The target is a YbjN domain-containing protein from Acidimicrobiales, possibly a single domain of it: MSPTPSTANIDTIGFFDDLATAMNNDPARYELLGDIDLELAVVMHRDDRDAFRVRLGFHGIQCQTVVEIDEGEEAAAECWLEGDLEDWKAMFADIATNGRAQGPWTLNALTLMGDRIRLEATDPMGWDKFHRFNQTLQDFVDASANILNREVSNASS

The starting design is a 64-residue minibinder: MNAEFFQELDALLWEEFMRIKEEALKSGLLSKEELREIAEKFNKEFEKIRDLKEEFIERVRRRQ

This is the structural model for those sequences.
Amino acid sequence: MSPTPSTANIDTIGFFDDLATAMNNDPARYELLGDIDLELAVVMHRDDRDAFRVRLGFHGIQCQTVVEIDEGEEAAAECWLEGDLEDWKAMFADIATNGRAQGPWTLNALTLMGDRIRLEATDPMGWDKFHRFNQTLQDFVDASANILNREVSNASS
Amino acid sequence: MNAEFFQELDALLWEEFMRIKEEALKSGLLSKEELREIAEKFNKEFEKIRDLKEEFIERVRRRQ
């Protein structure tokens, strides 16, 4: 029985750097999904520490910027996804287990209800852009399956 | 069918659900659990769109 993939490091800039690298190394997939133009922040609330916050800049078929940001700066992005770290870990664990998100753990499922991980925007345009680019964003986070499973293999050896 | 079509389809489907959610919250006619059931039906439609997108990508790659 294989070890369960670890999500211990998803609240780090390095994890999101790895996701950006995976996207940028797969232009054929993202070219077919169409160009993206979006500034998206991710907010992970933590019980005993300050929240982890990162801004991701998507342009064309690339994630061109990955920048850790301070409290409140997520509102300068066009939209942001916000939730408790444990809910983020559950999402990424589902992806690692199944190779991609399924059922209740897709970005669409999560943001339709918004009671675990929710979509926020200060302007209706940010809401519309998130859903227009949802397939690209889902493929972006699904790339974590390889990242997280590679880490399990290294730890188990 | 092209990538912009899939993007527009996702946005339209989301907009439809958000109208339902807003009316349900305003009226109080649906419980949270009833709203979640409707959201799950909408998510199944998103998953169908995702499956069509993946098939489209696979067919294009095979022709390269």

The binder lays two helices across the target. The site offers nonpolar side chains at Leu32, Leu33, Leu112, Met113 and Trp127, interspersed with basic Arg29, Arg100 and Arg132 and acidic Asp115, Asp128, Asp139 and Asp142. All structures here are computed, so read every effect on binding as a prediction rather than a measurement. Each round makes replacements in the binder and is compared with the reference, the best design so far.

Problem. Round 1 puts valine in place of Ile49, a second-helix residue with no steady target contact. What happens to binding?

Solution. It is predicted to stay put. Valine only grazes target Gln135, so losing a carbon here probably matters little. The starting design remains the reference.

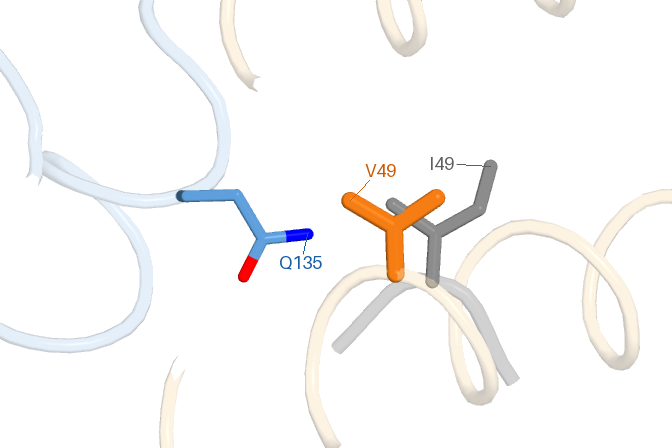
Valine in place of Ile49 beside target Gln135, with the old side chain gray, the new one orange and target residues blue. Throughout, dashed lines are the polar contacts of just the one model drawn; only those that persist from model to model count as bonds in the text.

Problem. Round 2 puts arginine in place of both Leu35, which brushes target Met113, and Glu47, which hydrogen-bonds to the backbone of target Gly103. Would this tighten or loosen the grip?

Solution. Loosen it greatly, by prediction, and both are dropped. The model cannot place the binder with confidence. Added positive charge near target Arg100 may hurt, but neither replacement can be blamed individually.

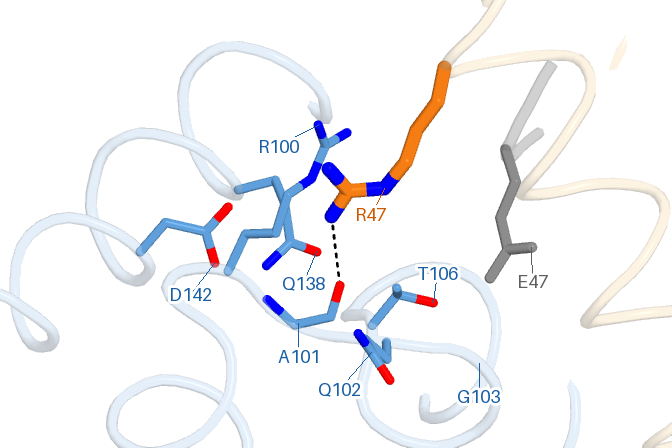
Arginine in place of Glu47, with target Arg100, Gly103 and Thr106.

Problem. Round 3 puts threonine in place of Gln7 and glutamate in place of Arg50. Gln7 hydrogen-bonds to the target's Leu33 backbone and lies against its Arg132 and Phe133. Arg50 bonds to the target's Ala101 backbone and pairs with its Asp142, despite nearby Arg100. Is this a poorer binder than the reference?

Solution. Yes, it is predicted to be poorer, and is set aside. No reliable pose emerges. Threonine may be too short and glutamate may repel target Asp142, but their effects are inseparable here.

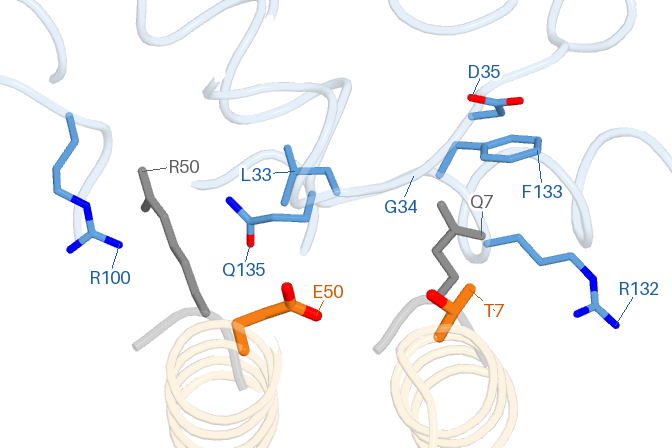
Threonine in place of Gln7 and glutamate in place of Arg50, with target Leu33, Arg100, Arg132 and Phe133.

Problem. Round 4 puts arginine in place of Lys32, a second-helix residue that grazes target Asp115. Should we worry about binding?

Solution. No, binding is predicted to improve, and this becomes the reference. Arginine lightly touches target Met113 as well as Asp115. Its broader charged tip may suit that loop, though such faint contacts explain little.

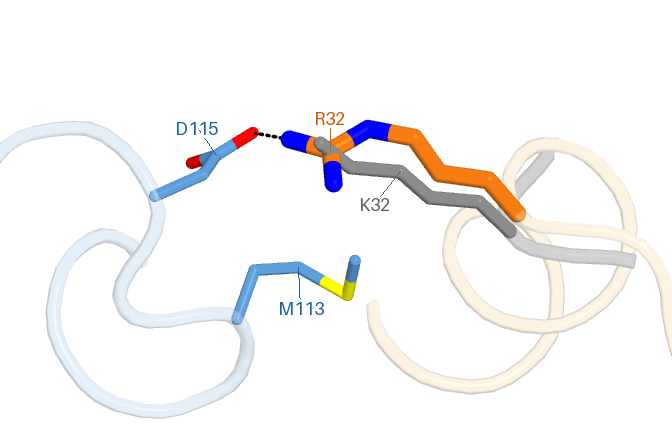
Arginine in place of Lys32, with target Met113 and Asp115.

Problem. Round 5 puts glycine in place of Ala3, which rests on target Leu33 and shares a backbone hydrogen bond with target Leu32. What happens to binding?

Solution. It is expected to fall, so alanine stays. Glycine only skims target Leu32, Leu33 and Gly34. Losing the methyl group probably costs packing and may loosen the start of the helix.

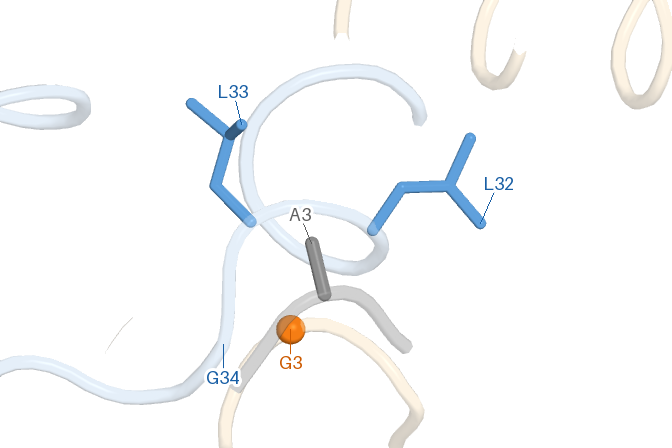
Glycine in place of Ala3, with target Leu32, Leu33 and Gly34.

Problem. Round 6 puts leucine in place of Arg61, near the second helix's end and in slight contact with target Ala28, Arg29 and Leu32. Would the grip tighten or loosen?

Solution. It tightens in the model, giving a new reference. Leucine settles against target Ala28 and Leu32, while binder Asp10 gains a hydrogen bond to target Gln135. A nonpolar side chain likely suits this patch and avoids repelling target Arg29.

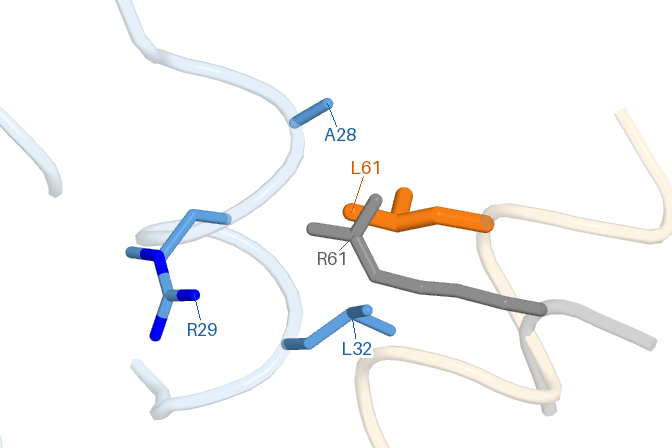
Leucine in place of Arg61, with target Ala28, Arg29 and Leu32.

Problem. Round 7 puts arginine in place of Gln64, the terminal residue, which has no lasting contact with the target. Is this a poorer binder?

Solution. No, a roughly equivalent one by prediction, and the reference stands. Arginine merely brushes target Glu31 and Leu32, probably too lightly to count.

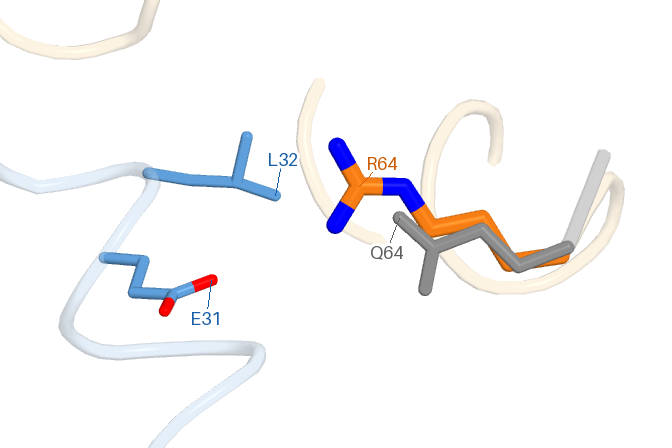
Arginine in place of Gln64, with target Glu31 and Leu32.

Problem. Round 8 puts arginine in place of Glu15, on the first helix and without a steady target partner. Is there cause for concern?

Solution. Yes, binding is predicted to worsen, so glutamate stays. Arginine forms a salt bridge with target Asp128 but approaches target Arg132, and those effects may cancel. The cost may lie elsewhere: despite some new contacts, binder Asp10 loses target Gln135 and binder Phe46 loses target Leu112.

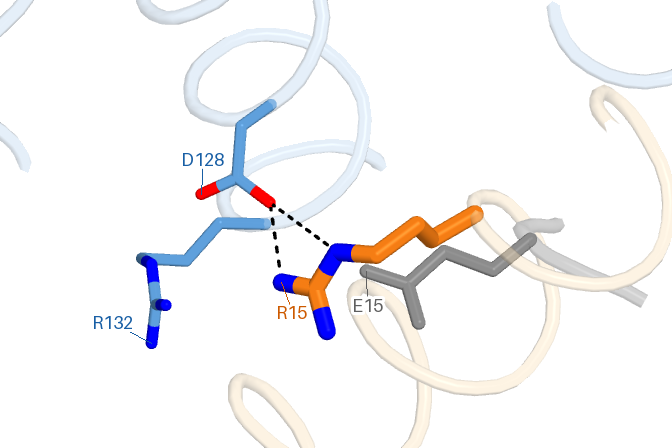
Arginine in place of Glu15, with target Asp128 and Arg132.

Problem. Round 9 puts arginine in place of Glu54, which forms a salt bridge with target Arg29 while sitting near target Asp139. What happens to binding?

Solution. Predicted binding drops sharply, and the replacement is discarded. Arginine reverses the relationships, pairing with Asp139 and facing the like charge of Arg29. Binder Arg50 also shifts toward Asp139, losing its bond to the target's Ala101 backbone. The two salt bridges seem far from interchangeable, perhaps because of that disturbance.

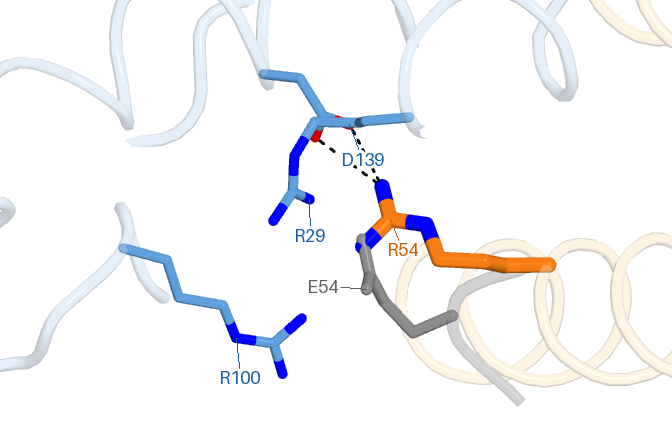
Arginine in place of Glu54, with target Arg29, Arg100 and Asp139.

Problem. Round 10 puts asparagine in place of Asp10 and glycine in place of Trp14, both on the first helix. Asp10 hydrogen-bonds to target Gln135. Trp14 lies against target Thr111, Leu112 and His131, also hydrogen-bonding to the histidine. Would the pair tighten or loosen the grip?

Solution. Tighten it greatly, the model predicts, and both enter the reference. Asn10 hydrogen-bonds to target Asn134, while Gly14 scarcely reaches His131. Binder Met18 now meets His131, and binder Glu8 and Ala11 engage target Arg132, although a few contacts elsewhere disappear. Removing the bulky ring may let the helix seat better, or the neutral amide may fit better; neither is tested alone.

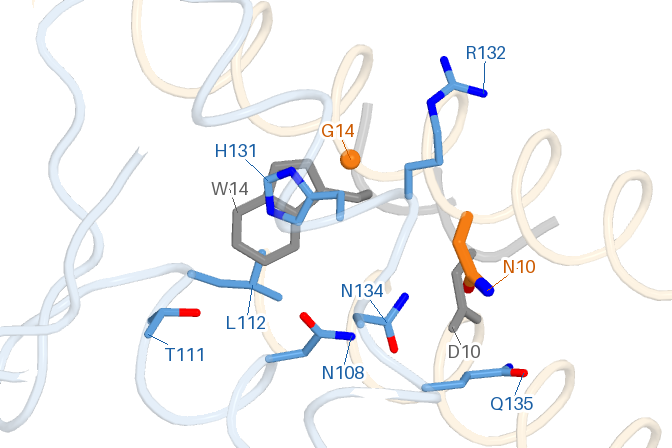
Asparagine in place of Asp10 and glycine in place of Trp14, with target Leu112, His131, Asn134 and Gln135.

Problem. Round 11 puts leucine in place of Met18, which rests against target Trp127 and His131. Is this a poorer binder?

Solution. No, it is computed to be about equal, and methionine stays. Leucine covers the same rings, suggesting that either medium-sized nonpolar side chain serves.

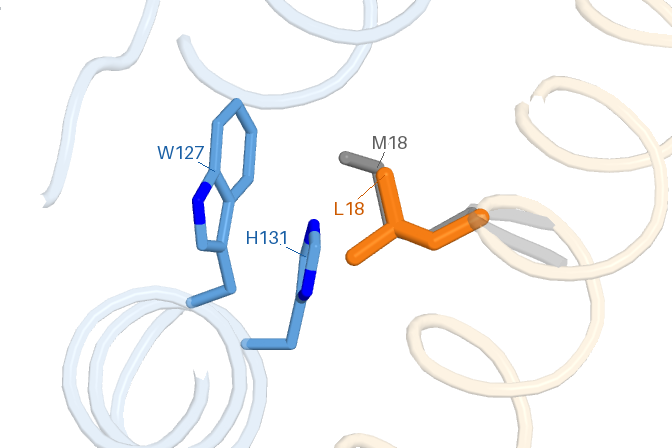
Leucine in place of Met18, with target Trp127 and His131.

Problem. Round 12 puts phenylalanine in place of Ala11, which sits against target Arg132, and glutamate in place of Leu61, which covers target Ala28, Arg29 and Leu32. Should we fear for binding?

Solution. Yes, it is predicted to weaken, and neither is kept. Phenylalanine spreads over target Asp128, His131 and Arg132, but glutamate holds no steady contact, and binder Gln7 loses its bonds to the target's Leu33 and Asp35 backbone. Crowding by the ring, lost nonpolar packing, or both could be responsible.

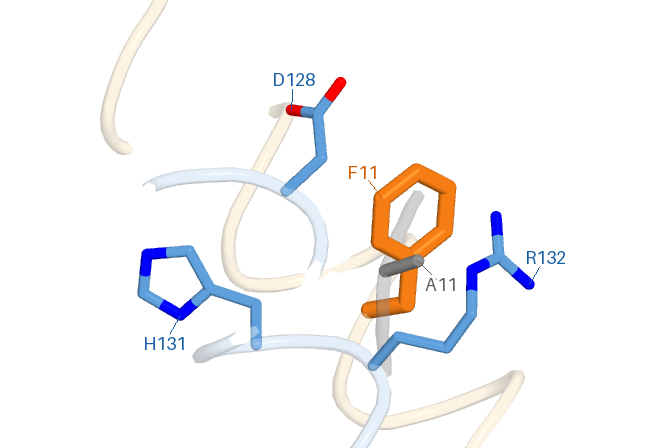
Phenylalanine in place of Ala11, with target Asp128, His131 and Arg132.

Problem. Round 13 tries arginine in place of Gln64 on the current reference, where the glutamine still lacks a steady partner. What happens to binding?

Solution. It likely stays put, according to the model, and so does the reference. Arginine finds no partner either, so this terminus seems to lie outside the interface.

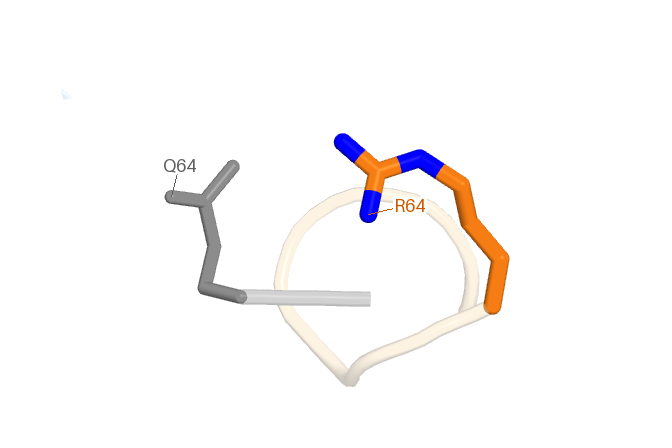
Arginine in place of Gln64, with the old binder laid onto the new pose and no target residue close enough to draw.

Problem. Round 14 puts threonine in place of Gln7 on its own. Glutamine now hydrogen-bonds to the target's backbone at Leu33 and Asp35 and lies against its Arg132 and Phe133. Would the grip tighten or loosen?

Solution. It is predicted to loosen greatly, so glutamine stays. Threonine touches target Gln135 instead, and binder Glu8 loses its salt bridge with target Arg132. The short, branched side chain probably cannot reach the backbone groups that glutamine's amide holds.

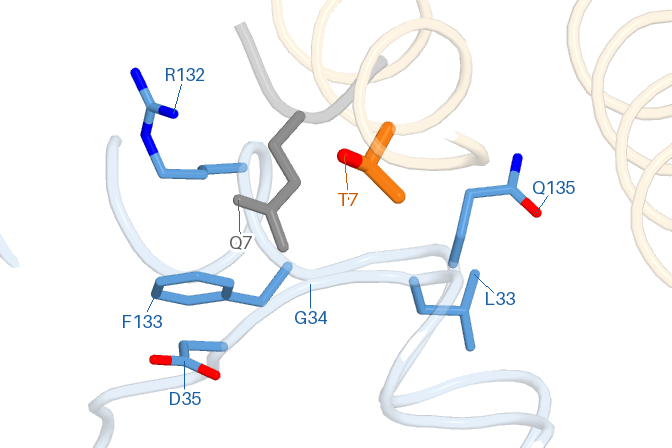
Threonine in place of Gln7, with target Leu33, Asp35, Arg132, Phe133 and Gln135.

Problem. Round 15 returns to arginine in place of Glu15, which still has no steady target contact. Is this a poorer binder than the current reference?

Solution. No, this time the prediction is about level, and the reference holds. Attraction to target Asp128 again comes with repulsion from target Arg132, but the other contacts survive, which may explain the difference from round 8.

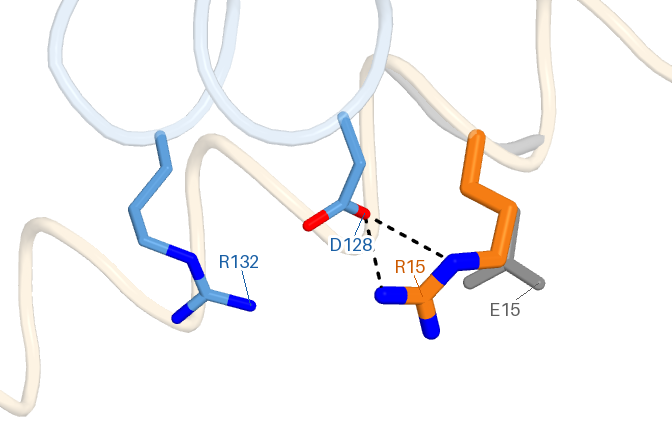
Arginine in place of Glu15, with target Asp128 and Arg132.

Problem. Round 16 puts tryptophan in place of Phe56, a second-helix residue that skims target Leu32. Should we be worried?

Solution. No, modeled binding seems unaffected, and phenylalanine stays. The larger ring presses on target Leu32, but binder Ile57 and Leu61 lose contact with target Arg29, and Leu61 with target Ala28, plausibly offsetting the gain.

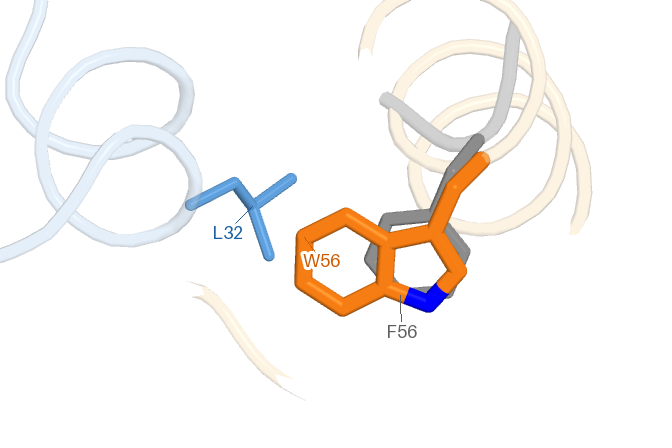
Tryptophan in place of Phe56, with target Leu32.

The best design overall comes from round 10 and carries Asn10, Gly14, Arg32 and Leu61. It has a confidently modeled interface and is predicted to bind far better than the start: MNAEFFQELNALLGEEFMRIKEEALKSGLLSREELREIAEKFNKEFEKIRDLKEEFIERVLRRQ

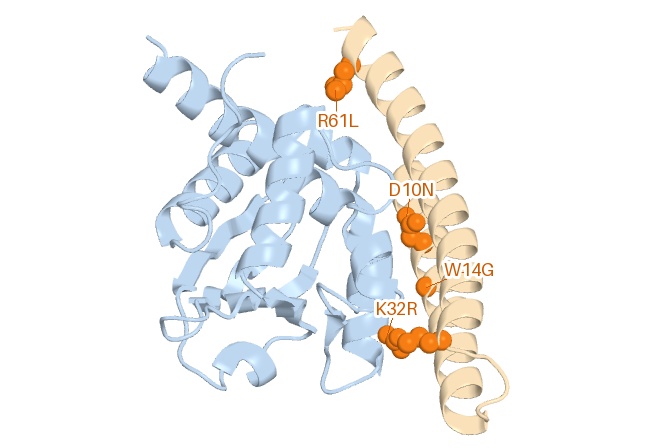
The whole final complex, with the target pale blue, the binder pale orange and side chains that differ from the start as orange spheres.

What does this target want? On the binder's first helix, the predictions favor a long amide at position 7 to reach the target's backbone, alanine over glycine at 3, and methionine or leucine at 18 against target Trp127 and His131. They favor Asn10 and Gly14 as a pair, with binder Glu8 and Ala11 meeting target Arg132.

On the second helix, they favor arginine at 32 beside target Asp115, glutamate at 54 facing target Arg29, and leucine at 61, joining binder Ile57 and Val60 on the patch around target Leu32. The best model also keeps binder Arg50 paired with target Asp142, and binder Phe17 and Phe46 on target Leu112, though none is varied alone.

The predictions argue against shortening Gln7, reversing the charge at 54, putting a charge at 61, or combining arginines at 35 and 47. The replacements tried at 15, 49, 56 and 64 offer no predicted gain, even where they add a contact.